# Minibinder substitutions against a regulator of ribonuclease activity B domain-containing protein

The target is a bacterial regulator of ribonuclease activity B domain-containing protein.

Target sequence: MTSTSTFISDQQHKENLELQLSMSPQTLEQLYEYGVSSSQSLKLEYFYYTNEQNKALSLSEPLVSLGYTSEFRQLEDAPGIYLITGWSTPVQATSDKINEWTAYMCSLGFKHDCEFDGWGTNPEQ

Starting binder sequence: QEEEKRRRRRKIRRRIKRELRNFYRILEKKIEEADDDGDGIEELARFIAQFLFVLIQLIIQMLQ

The predicted pose of the binder on its target:
């Protein structure tokens, strides 16, 4: 008998969305300090975690279909935990667009039992 | 409860690491651009102070 456990529950998803949205204003403010303008669009580096390789593969499919890059690997310090990471297509550096994208990424990950862990970028891309 | 707080702290800690990476890279450029005149040093101090404000807000969030 093989048992597959849920990685992210409904409650964890809701809490994560609130948290991820709460952190985006600080990141965006720092990007402006680094010289990014609100009319600029940037590729965003995304991060997800999950507890099965098949879930990482499943999430990678829609990400690649969106034109994103996608790779995953098992964590050395947490066997059975996978990190999925890559780069989005350009997203306009405004609060509305970043929040919309963040919510989209959280929901997409949740559909595949993968938890969105945030984003970063290179302000000089 | 305590498990959720631990998960939340890990997420914020990872966000802080990403913010530090960008800050260090830009800081290196600003140090190289600054010379010993007062305008360059004042701009450097303001840049550092702005980042410290952001870092403090993230740490406060992590402690909650």
């Amino acid at each position: 008998m093989t048992s597959t456990s849920t990685f992210i529950s409904d409650q964890q998803h809701k809490e994560n969305l609130e948290l991820q949205l709460s952190m985006s204003p600080q990141t965006l403010e720092q990007l402006y300090e680094y010289g990014v303008s609100s009319s600029q669009s940037l590729k965003l580096e995304y991060f997800y975690y999950t507890n099965e390789q098949n879930k990482a593969l499943s999430l990678s499919e829609p990400l690649v279909s969106l034109g994103y890059t996608s790779e995953f690997r098992q964590l050395e310090d947490a066997p059975g935990i996978y990190l999925i990471t890559g780069w989005s297509t350009p997203v306009q550096a405004t609060s509305d667009k970043i929040n919309e994208w963040t919510a989209y990424m959280c929901s997409l990950g949740f559909k595949h039992d993968c938890e969105f862990d945030g984003w970063g970028t290179n302000p000089e891309q | 409860q305590e498990e959720e707080k631990r998960r939340r702290r890990r997420k914020i800690r990872r966000r802080i690491k990403r913010e530090l990476r960008n800050f260090y890279r830009i800081l290196e450029k600003k140090i190289e651009e600054a010379d010993d005149d007062g305008d360059g040093i004042e701009e450097l101090a303001r840049f550092i102070a702005q980042f410290l404000f952001v870092l403090i807000q993230l740490i406060i969030q992590m402690l909650q």

Every structure here, and every gain, loss or tie in binding, is computed rather than measured.

## F23Y, F47I, Q61L

Scoring F23Y, F47I and Q61L suggests poorer binding than for the starting design, which remains the incumbent (the best design so far). Binder position 23, on the first helix, loses its faint contact with target Y34. On the second helix, I47 rests against target E33 instead of Y34, and L61 trades a hydrogen bond to target S22 for packing on L19. The binder also shifts, and its R14 loses a salt bridge to target D117. No one substitution can be blamed.

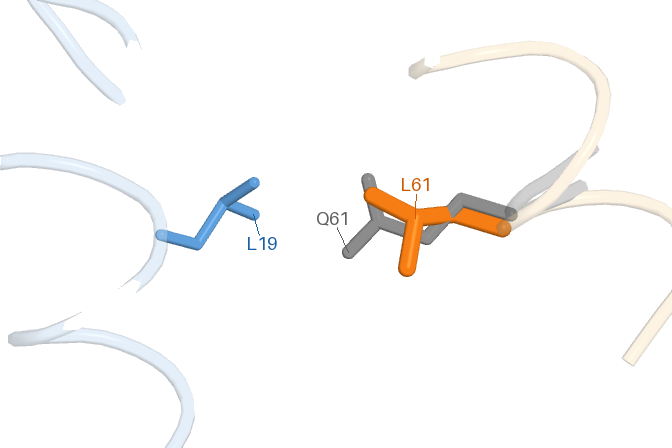
Q61L beside target L19, with the old binder laid onto the new pose; the old side chain is gray, the new one orange and target residues blue. Each close-up shows one of several predicted models, with close polar atoms joined by dashes; the description keeps to bonds found in a majority of the models.

## E19Y, N22D, F23D, Q50T

Per the model, binding after E19Y, N22D, F23D and Q50T falls far below the incumbent's, and the mutant cannot be placed reliably. In the incumbent, binder E19 and N22 hydrogen-bond to target T27 and the T121 backbone, while binder Q50 lies against target E33. Two new aspartates may be unwelcome on this acidic surface.

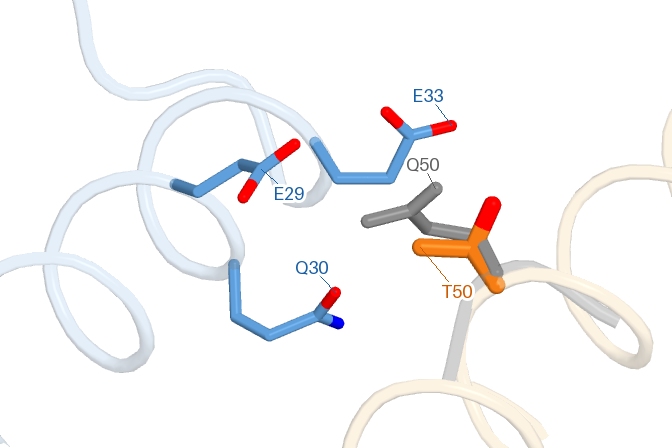
Q50T with target E29, Q30 and E33, the mutant laid onto the earlier design's pose.

## N22Y

Here N22Y is examined. Predicted binding is essentially unaffected, and the incumbent stays. The tyrosine keeps the asparagine's hydrogen bond to the target T121 backbone, adds one to E45, and packs against G120 and T121 instead of Y34. The site evidently has room for a ring, but the new contacts bring no net benefit.

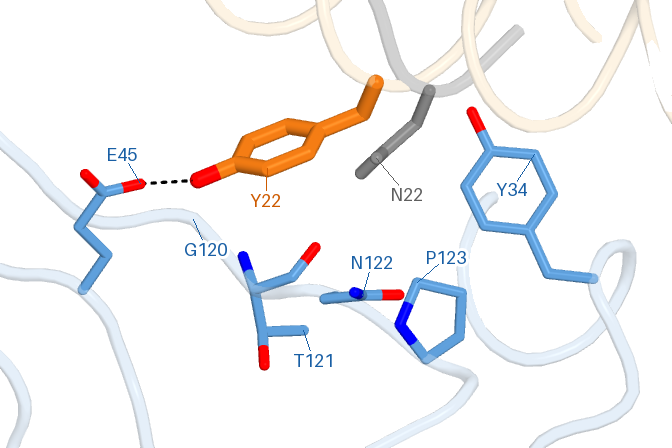
N22Y among target Y34, E45, G120, T121, N122 and P123.

## E19D, F23D, I26E

Scoring E19D, F23D and I26E suggests poorer binding, so none is kept. Binder D19 still hydrogen-bonds to target T27, and D23 forms new bonds to target Q30 and Y34. Binder E26 stays against target Y34 but puts a negative charge near E124. Repulsion there, together with the loss of two hydrophobic side chains, may outweigh the added hydrogen bonds.

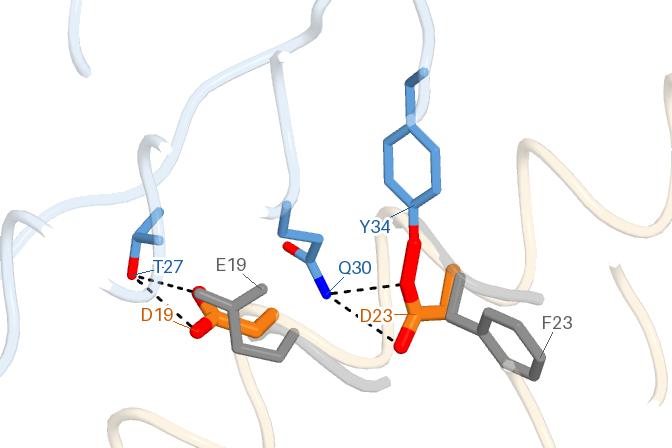
E19D and F23D with target T27, Q30 and Y34.

## R14D, R15T, R18M, L58I

Per the model, R14D, R15T, R18M and L58I send binding sharply downward, leaving no dependable pose. In the incumbent, binder R14 and R18 both form salt bridges with target D117 and pack on target Y49 and F47, respectively. Binder R15 bonds to target T27 and the M23 backbone, while L58 has no lasting contact. Removing both partners of D117 and putting an acid in place of one is a plausible cause.

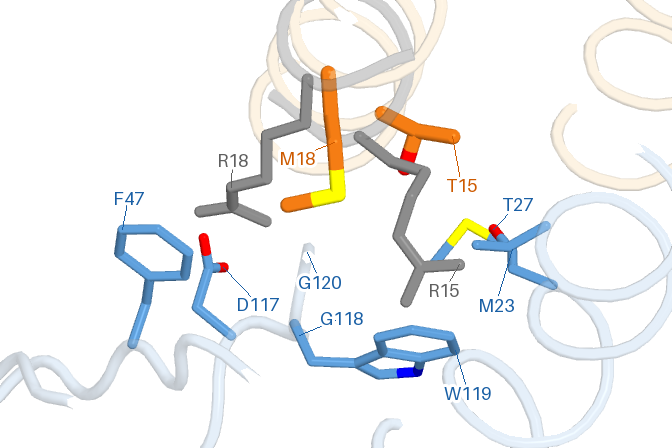
R18M and R15T near target M23, T27, F47 and D117, the mutant laid onto the earlier design's pose.

## R15E

Here R15E is examined. Predicted binding is greatly diminished, and the model finds no convincing placement. The binder's arginine packs on target M23 and hydrogen-bonds to its backbone and to T27. Glutamate cannot donate such bonds, and it brings negative charge to a helix face that meets target D117. Either change could matter.

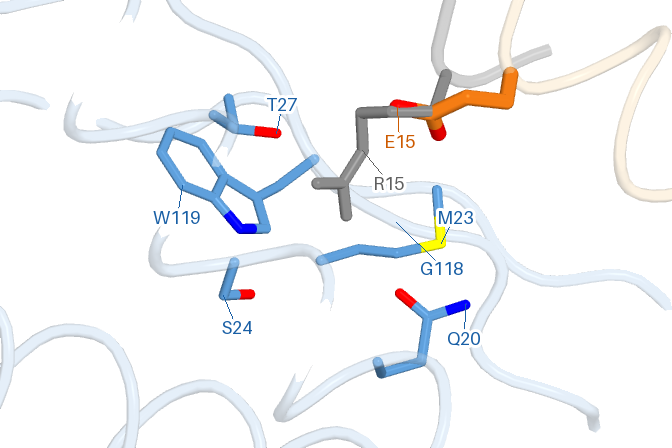
R15E with target Q20, M23, S24, T27, G118 and W119.

## E4L, K11M, R14K, R15Y

Scoring E4L, K11M, R14K and R15Y suggests much poorer binding, with the pose unresolved. E4L removes a like-charge pairing with target E15, but K11M gives up a salt bridge to target E115 and a hydrogen bond to N16. R14K shortens a partner of target D117, and R15Y puts a bulky ring where arginine meets target M23. Their effects cannot be separated.

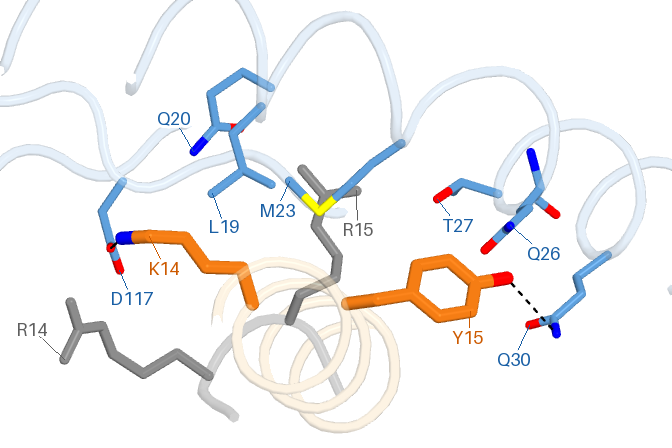
R15Y and R14K near target L19, M23, T27 and D117.

## R21K, R25H, F47Y

Per the model, binding after R21K, R25H and F47Y moves downward, and the mutant's position is uncertain. In the incumbent, binder R21 only grazes target E45, and R25 grazes the target loop from N122 to E124. Binder F47, which gains a hydroxyl here, packs on target Y34. These modest contacts do not readily explain the decline.

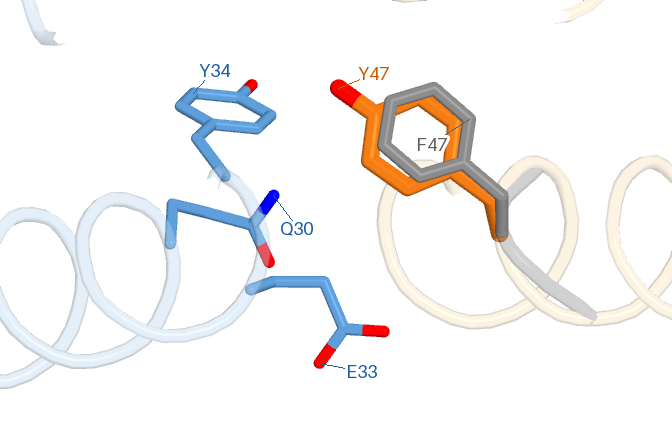
F47Y with target Q30, E33 and Y34, the mutant laid onto the earlier design's pose.

## R25K

Here R25K is examined on its own. Predicted binding is diminished, again without a trustworthy pose. Lysine preserves the charge, so arginine's longer reach or its broad hydrogen-bonding group may be what counts. The incumbent's faint contacts with the target loop give little hint of this sensitivity.

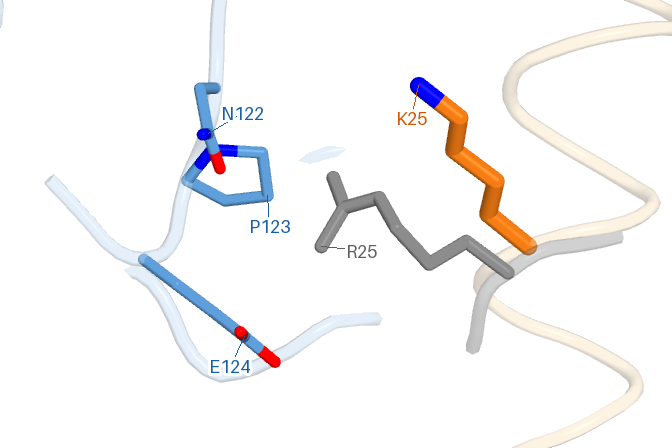
R25K beside target N122, P123 and E124.

## E4R, R21H, F51W

Scoring E4R, R21H and F51W suggests far poorer binding, and no reliable complex emerges. E4R might be expected to attract target E15. However, R21H largely removes a positive charge near target E45, and F51W enlarges a residue that just brushes target Q30 and Y34. Any benefit at binder position 4 could be masked by the other two.

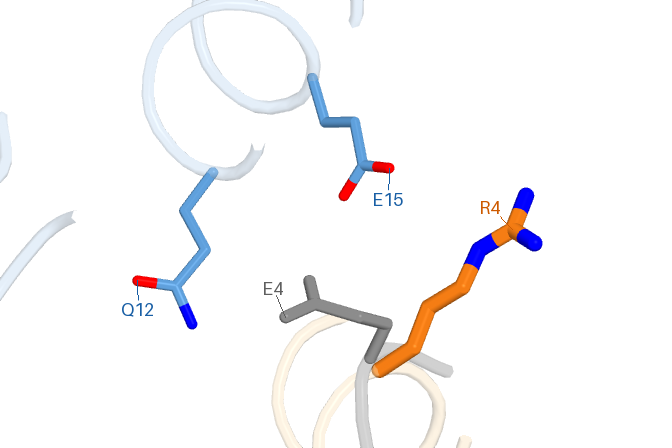
E4R with target Q12 and E15, the mutant laid onto the earlier design's pose.

## E4S, R7Y, R18W, I26H

Per the model, binding drops steeply after E4S, R7Y, R18W and I26H, and the pose becomes uncertain. Binder E4 and R7 lie at the edge of the site, near target E15 and Q12, while I26 packs on target Y34 and E124. R18W is the likeliest suspect, because tryptophan cannot replace the salt bridge to target D117, but this mutant does not isolate it.

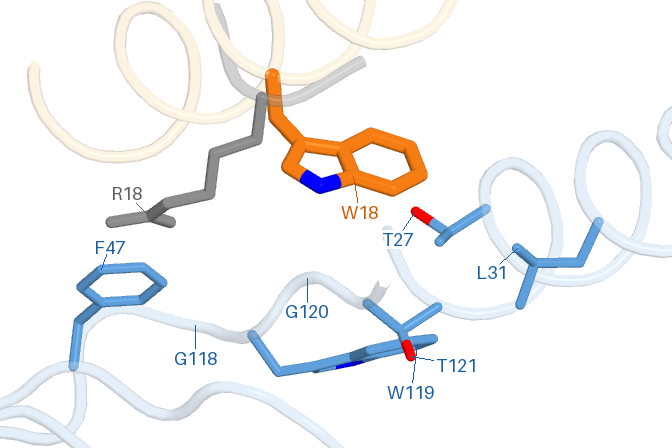
R18W near target T27, F47, W119 and T121, the mutant laid onto the earlier design's pose.

## R8E, R18K, R25S

Here R8E, R18K and R25S are examined. Predicted binding is greatly diminished, with no settled placement. R8E reverses the charge of a residue lying on target L19, and R25S removes an arginine that even lysine fails to replace. R18K keeps its charge but may not reproduce arginine's hold on both the side chain and backbone of target D117.

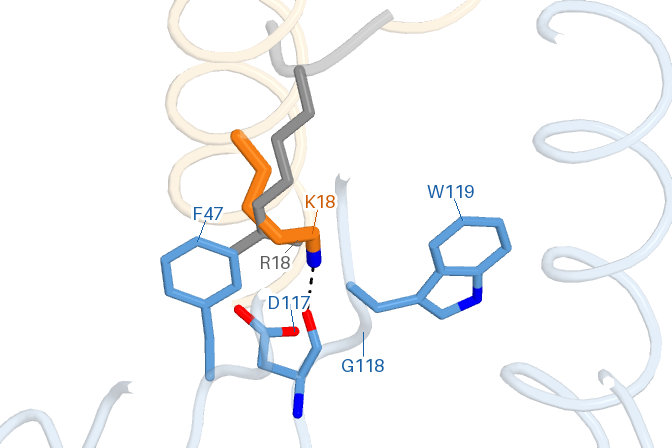
R18K with target F47, D117, G118 and W119.

## R15N

Scoring R15N suggests much better binding, and this mutant becomes the incumbent. Asparagine still packs on target M23 but gives up the arginine's hydrogen bonds to the M23 backbone and T27. Elsewhere, binder R7 gains a bond to the target F7 backbone, and K11 packs against target E115.

A compact, neutral amide may let the helix seat more comfortably, without glutamate's charge or tyrosine's bulk. Threonine is also small and neutral, but its mutant carries other substitutions that cloud the comparison. The contacts alone do not explain so large a gain.

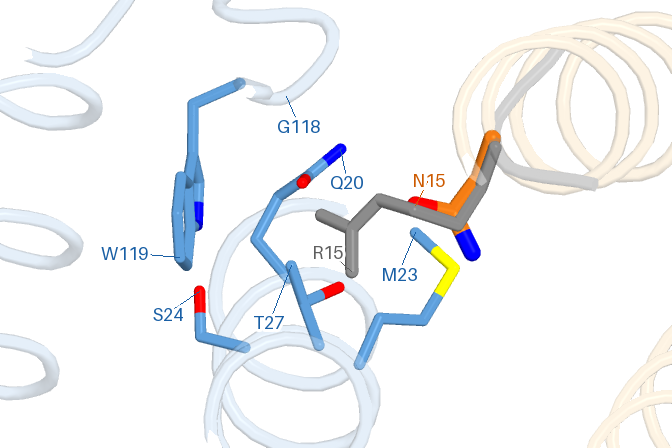
R15N with target Q20, M23, S24, T27, G118 and W119.

## I12V, I26F, F47Y

Per the model, binding after I12V, I26F and F47Y moves upward, and all three pass into the new incumbent. Binder V12 no longer holds contact with target L19, and Y47 leaves target Y34. Binder F26 keeps the packing on Y34, while R18 gains packing on target D117. A second aromatic ring may suit Y34 better than isoleucine does, although the credit belongs to the set. F47Y also appears in an earlier losing mutant, so its own effect is unclear.

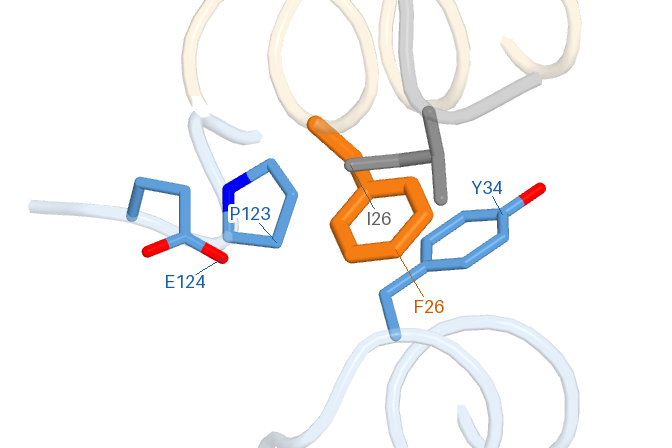
I26F beside target Y34, P123 and E124.

## K11A, R25E, E28G

Here K11A, R25E and E28G are examined. Predicted binding is greatly diminished, and the binder has no clear placement. In the current incumbent, binder R25 forms a salt bridge with target E45, packs on W87 and N122, and bonds to the T121 backbone. A glutamate there would probably repel E45. K11A also removes the salt bridge to target E115, and E28G, though it changes no steady contact, may loosen the helix.

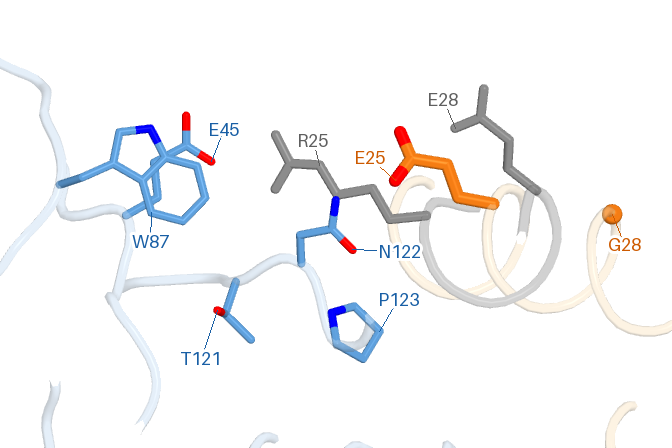
R25E and E28G with target E45, W87, T121, N122 and P123.

## E4K, R14P, F23W, V54A

Scoring E4K, R14P, F23W and V54A suggests far poorer binding and yields no credible pose. Proline removes binder R14's salt bridge to target D117 and is likely to distort the first helix. F23W enlarges a ring that now packs on target Y34, and V54A trims a contact with target Q30. Any help from E4K near target E15 is hidden.

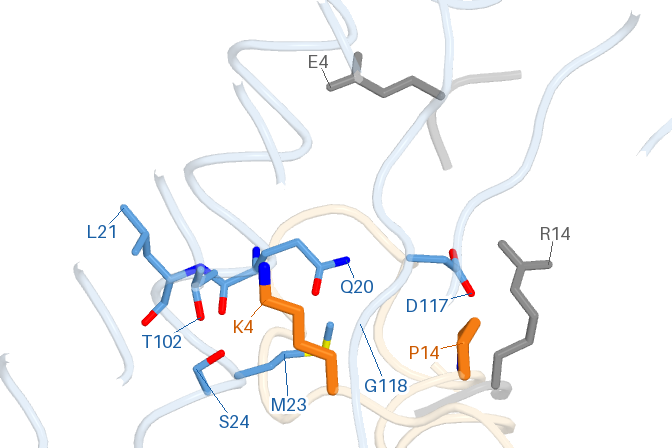
E4K and R14P near target Q20, M23, S24 and D117, the mutant laid onto the earlier design's pose.

## K11A, E19Q, V54F, M62Y

Per the model, K11A, E19Q, V54F and M62Y move binding upward, making this mutant the incumbent. Binder Q19 keeps the hydrogen bond and packing with target T27 while shedding a negative charge. Binder F54 presents a larger surface to target Q30, and Y62 makes no lasting contact. Binder F26 gains packing on target P123 and E124, and Q50 bonds to target Q30.

No single substitution can take the credit. Still, binder A11 gives up the bonds to target N16 and E115, so those are dispensable here. This points toward R25E or E28G as the trouble in the earlier K11A mutant.

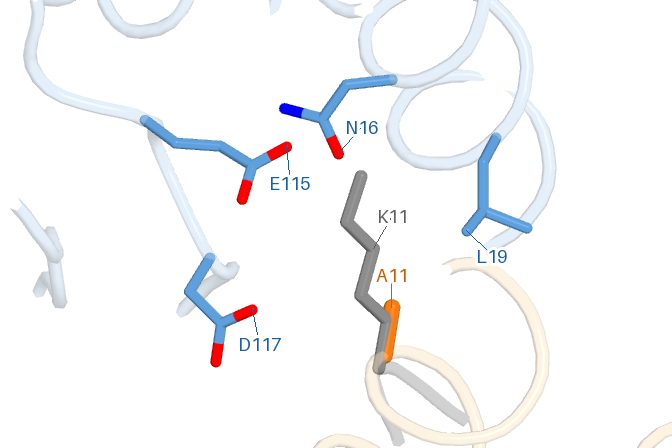
K11A with target N16, L19, E115 and D117.

## R8M

Here R8M is examined. Predicted binding is about the same, and the incumbent stays. Methionine packs on target L19 as arginine does, suggesting that the long nonpolar stretch matters more than the charge. Binder Y62 gains contacts with target L19, S22 and M23, while F26 loses those with target P123 and E124.

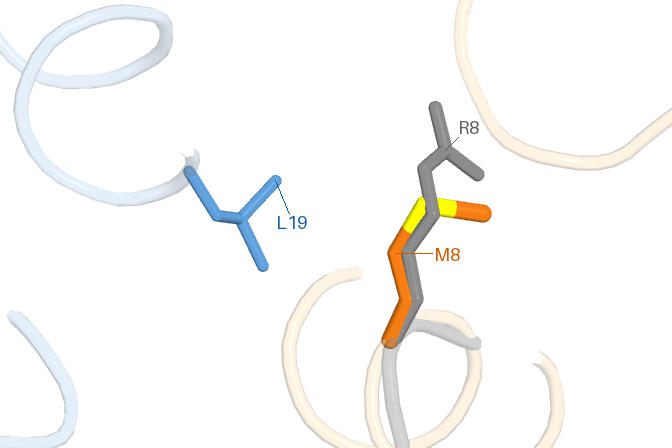
R8M beside target L19.

## F23Y

Scoring F23Y suggests much poorer binding, so the binder keeps its phenylalanine. Both rings pack on target Y34. Binder F26 loses its contacts with target P123 and E124, but that also happens with R8M at no net cost, so the contacts do not explain the drop. The added hydroxyl may be poorly accommodated, which would also fit the earlier mutant containing F23Y.

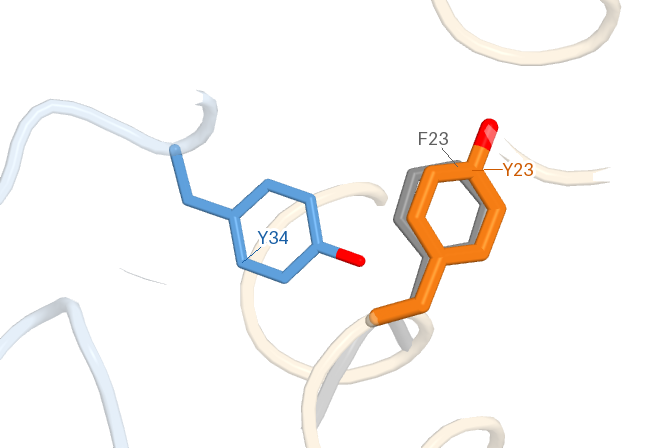
F23Y beside target Y34.

## The overall best design

The best design carries K11A, I12V, R15N, E19Q, I26F, F47Y, V54F and M62Y. It is predicted to bind far better than the starting design, with a confidently modelled interface.

Final binder sequence: QEEEKRRRRRAVRRNIKRQLRNFYRFLEKKIEEADDDGDGIEELARYIAQFLFFLIQLIIQYLQ

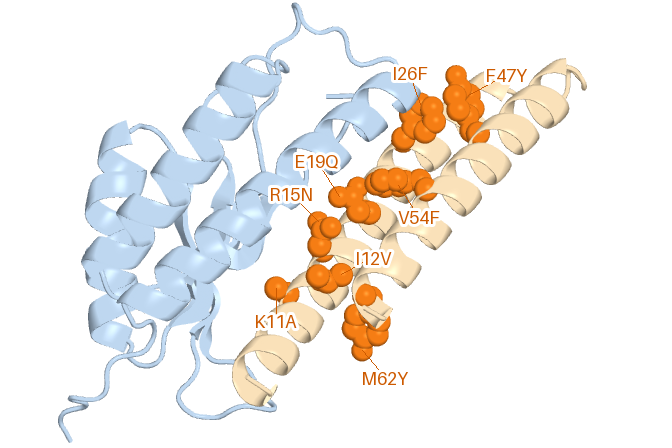
The final complex, with the target pale blue, the binder pale orange and side chains that differ from the start as orange spheres.

## What the predictions favor

The predictions favor a first helix that presents arginines to the target's acidic strands. Binder R14 and R18 pair with target D117 while packing on Y49 and F47, and binder R21 and R25 pair with target E45. Every mutant altering one of these fares worse, though only position 25 is tested alone, and there even lysine falls short.

Between them, binder position 15 favors a small neutral amide against target M23, the clearest single gain. Glutamine at 19 serves target T27. Around target Y34, the preferred design has phenylalanines at binder positions 23 and 26, while the second helix covers target Q30 with Q50 and F54. The choices at 19, 26 and 54 are supported only in combination. Binder position 8 accepts arginine or methionine, 22 accepts asparagine or tyrosine, and 11 can do without its lysine.

The predictions disfavor glutamate at binder position 15, tyrosine at 23, and replacement of the arginines facing target D117 and E45. New acidic side chains on the binding face generally accompany losses, and extra hydrogen bonds alone are no guarantee of better predicted binding.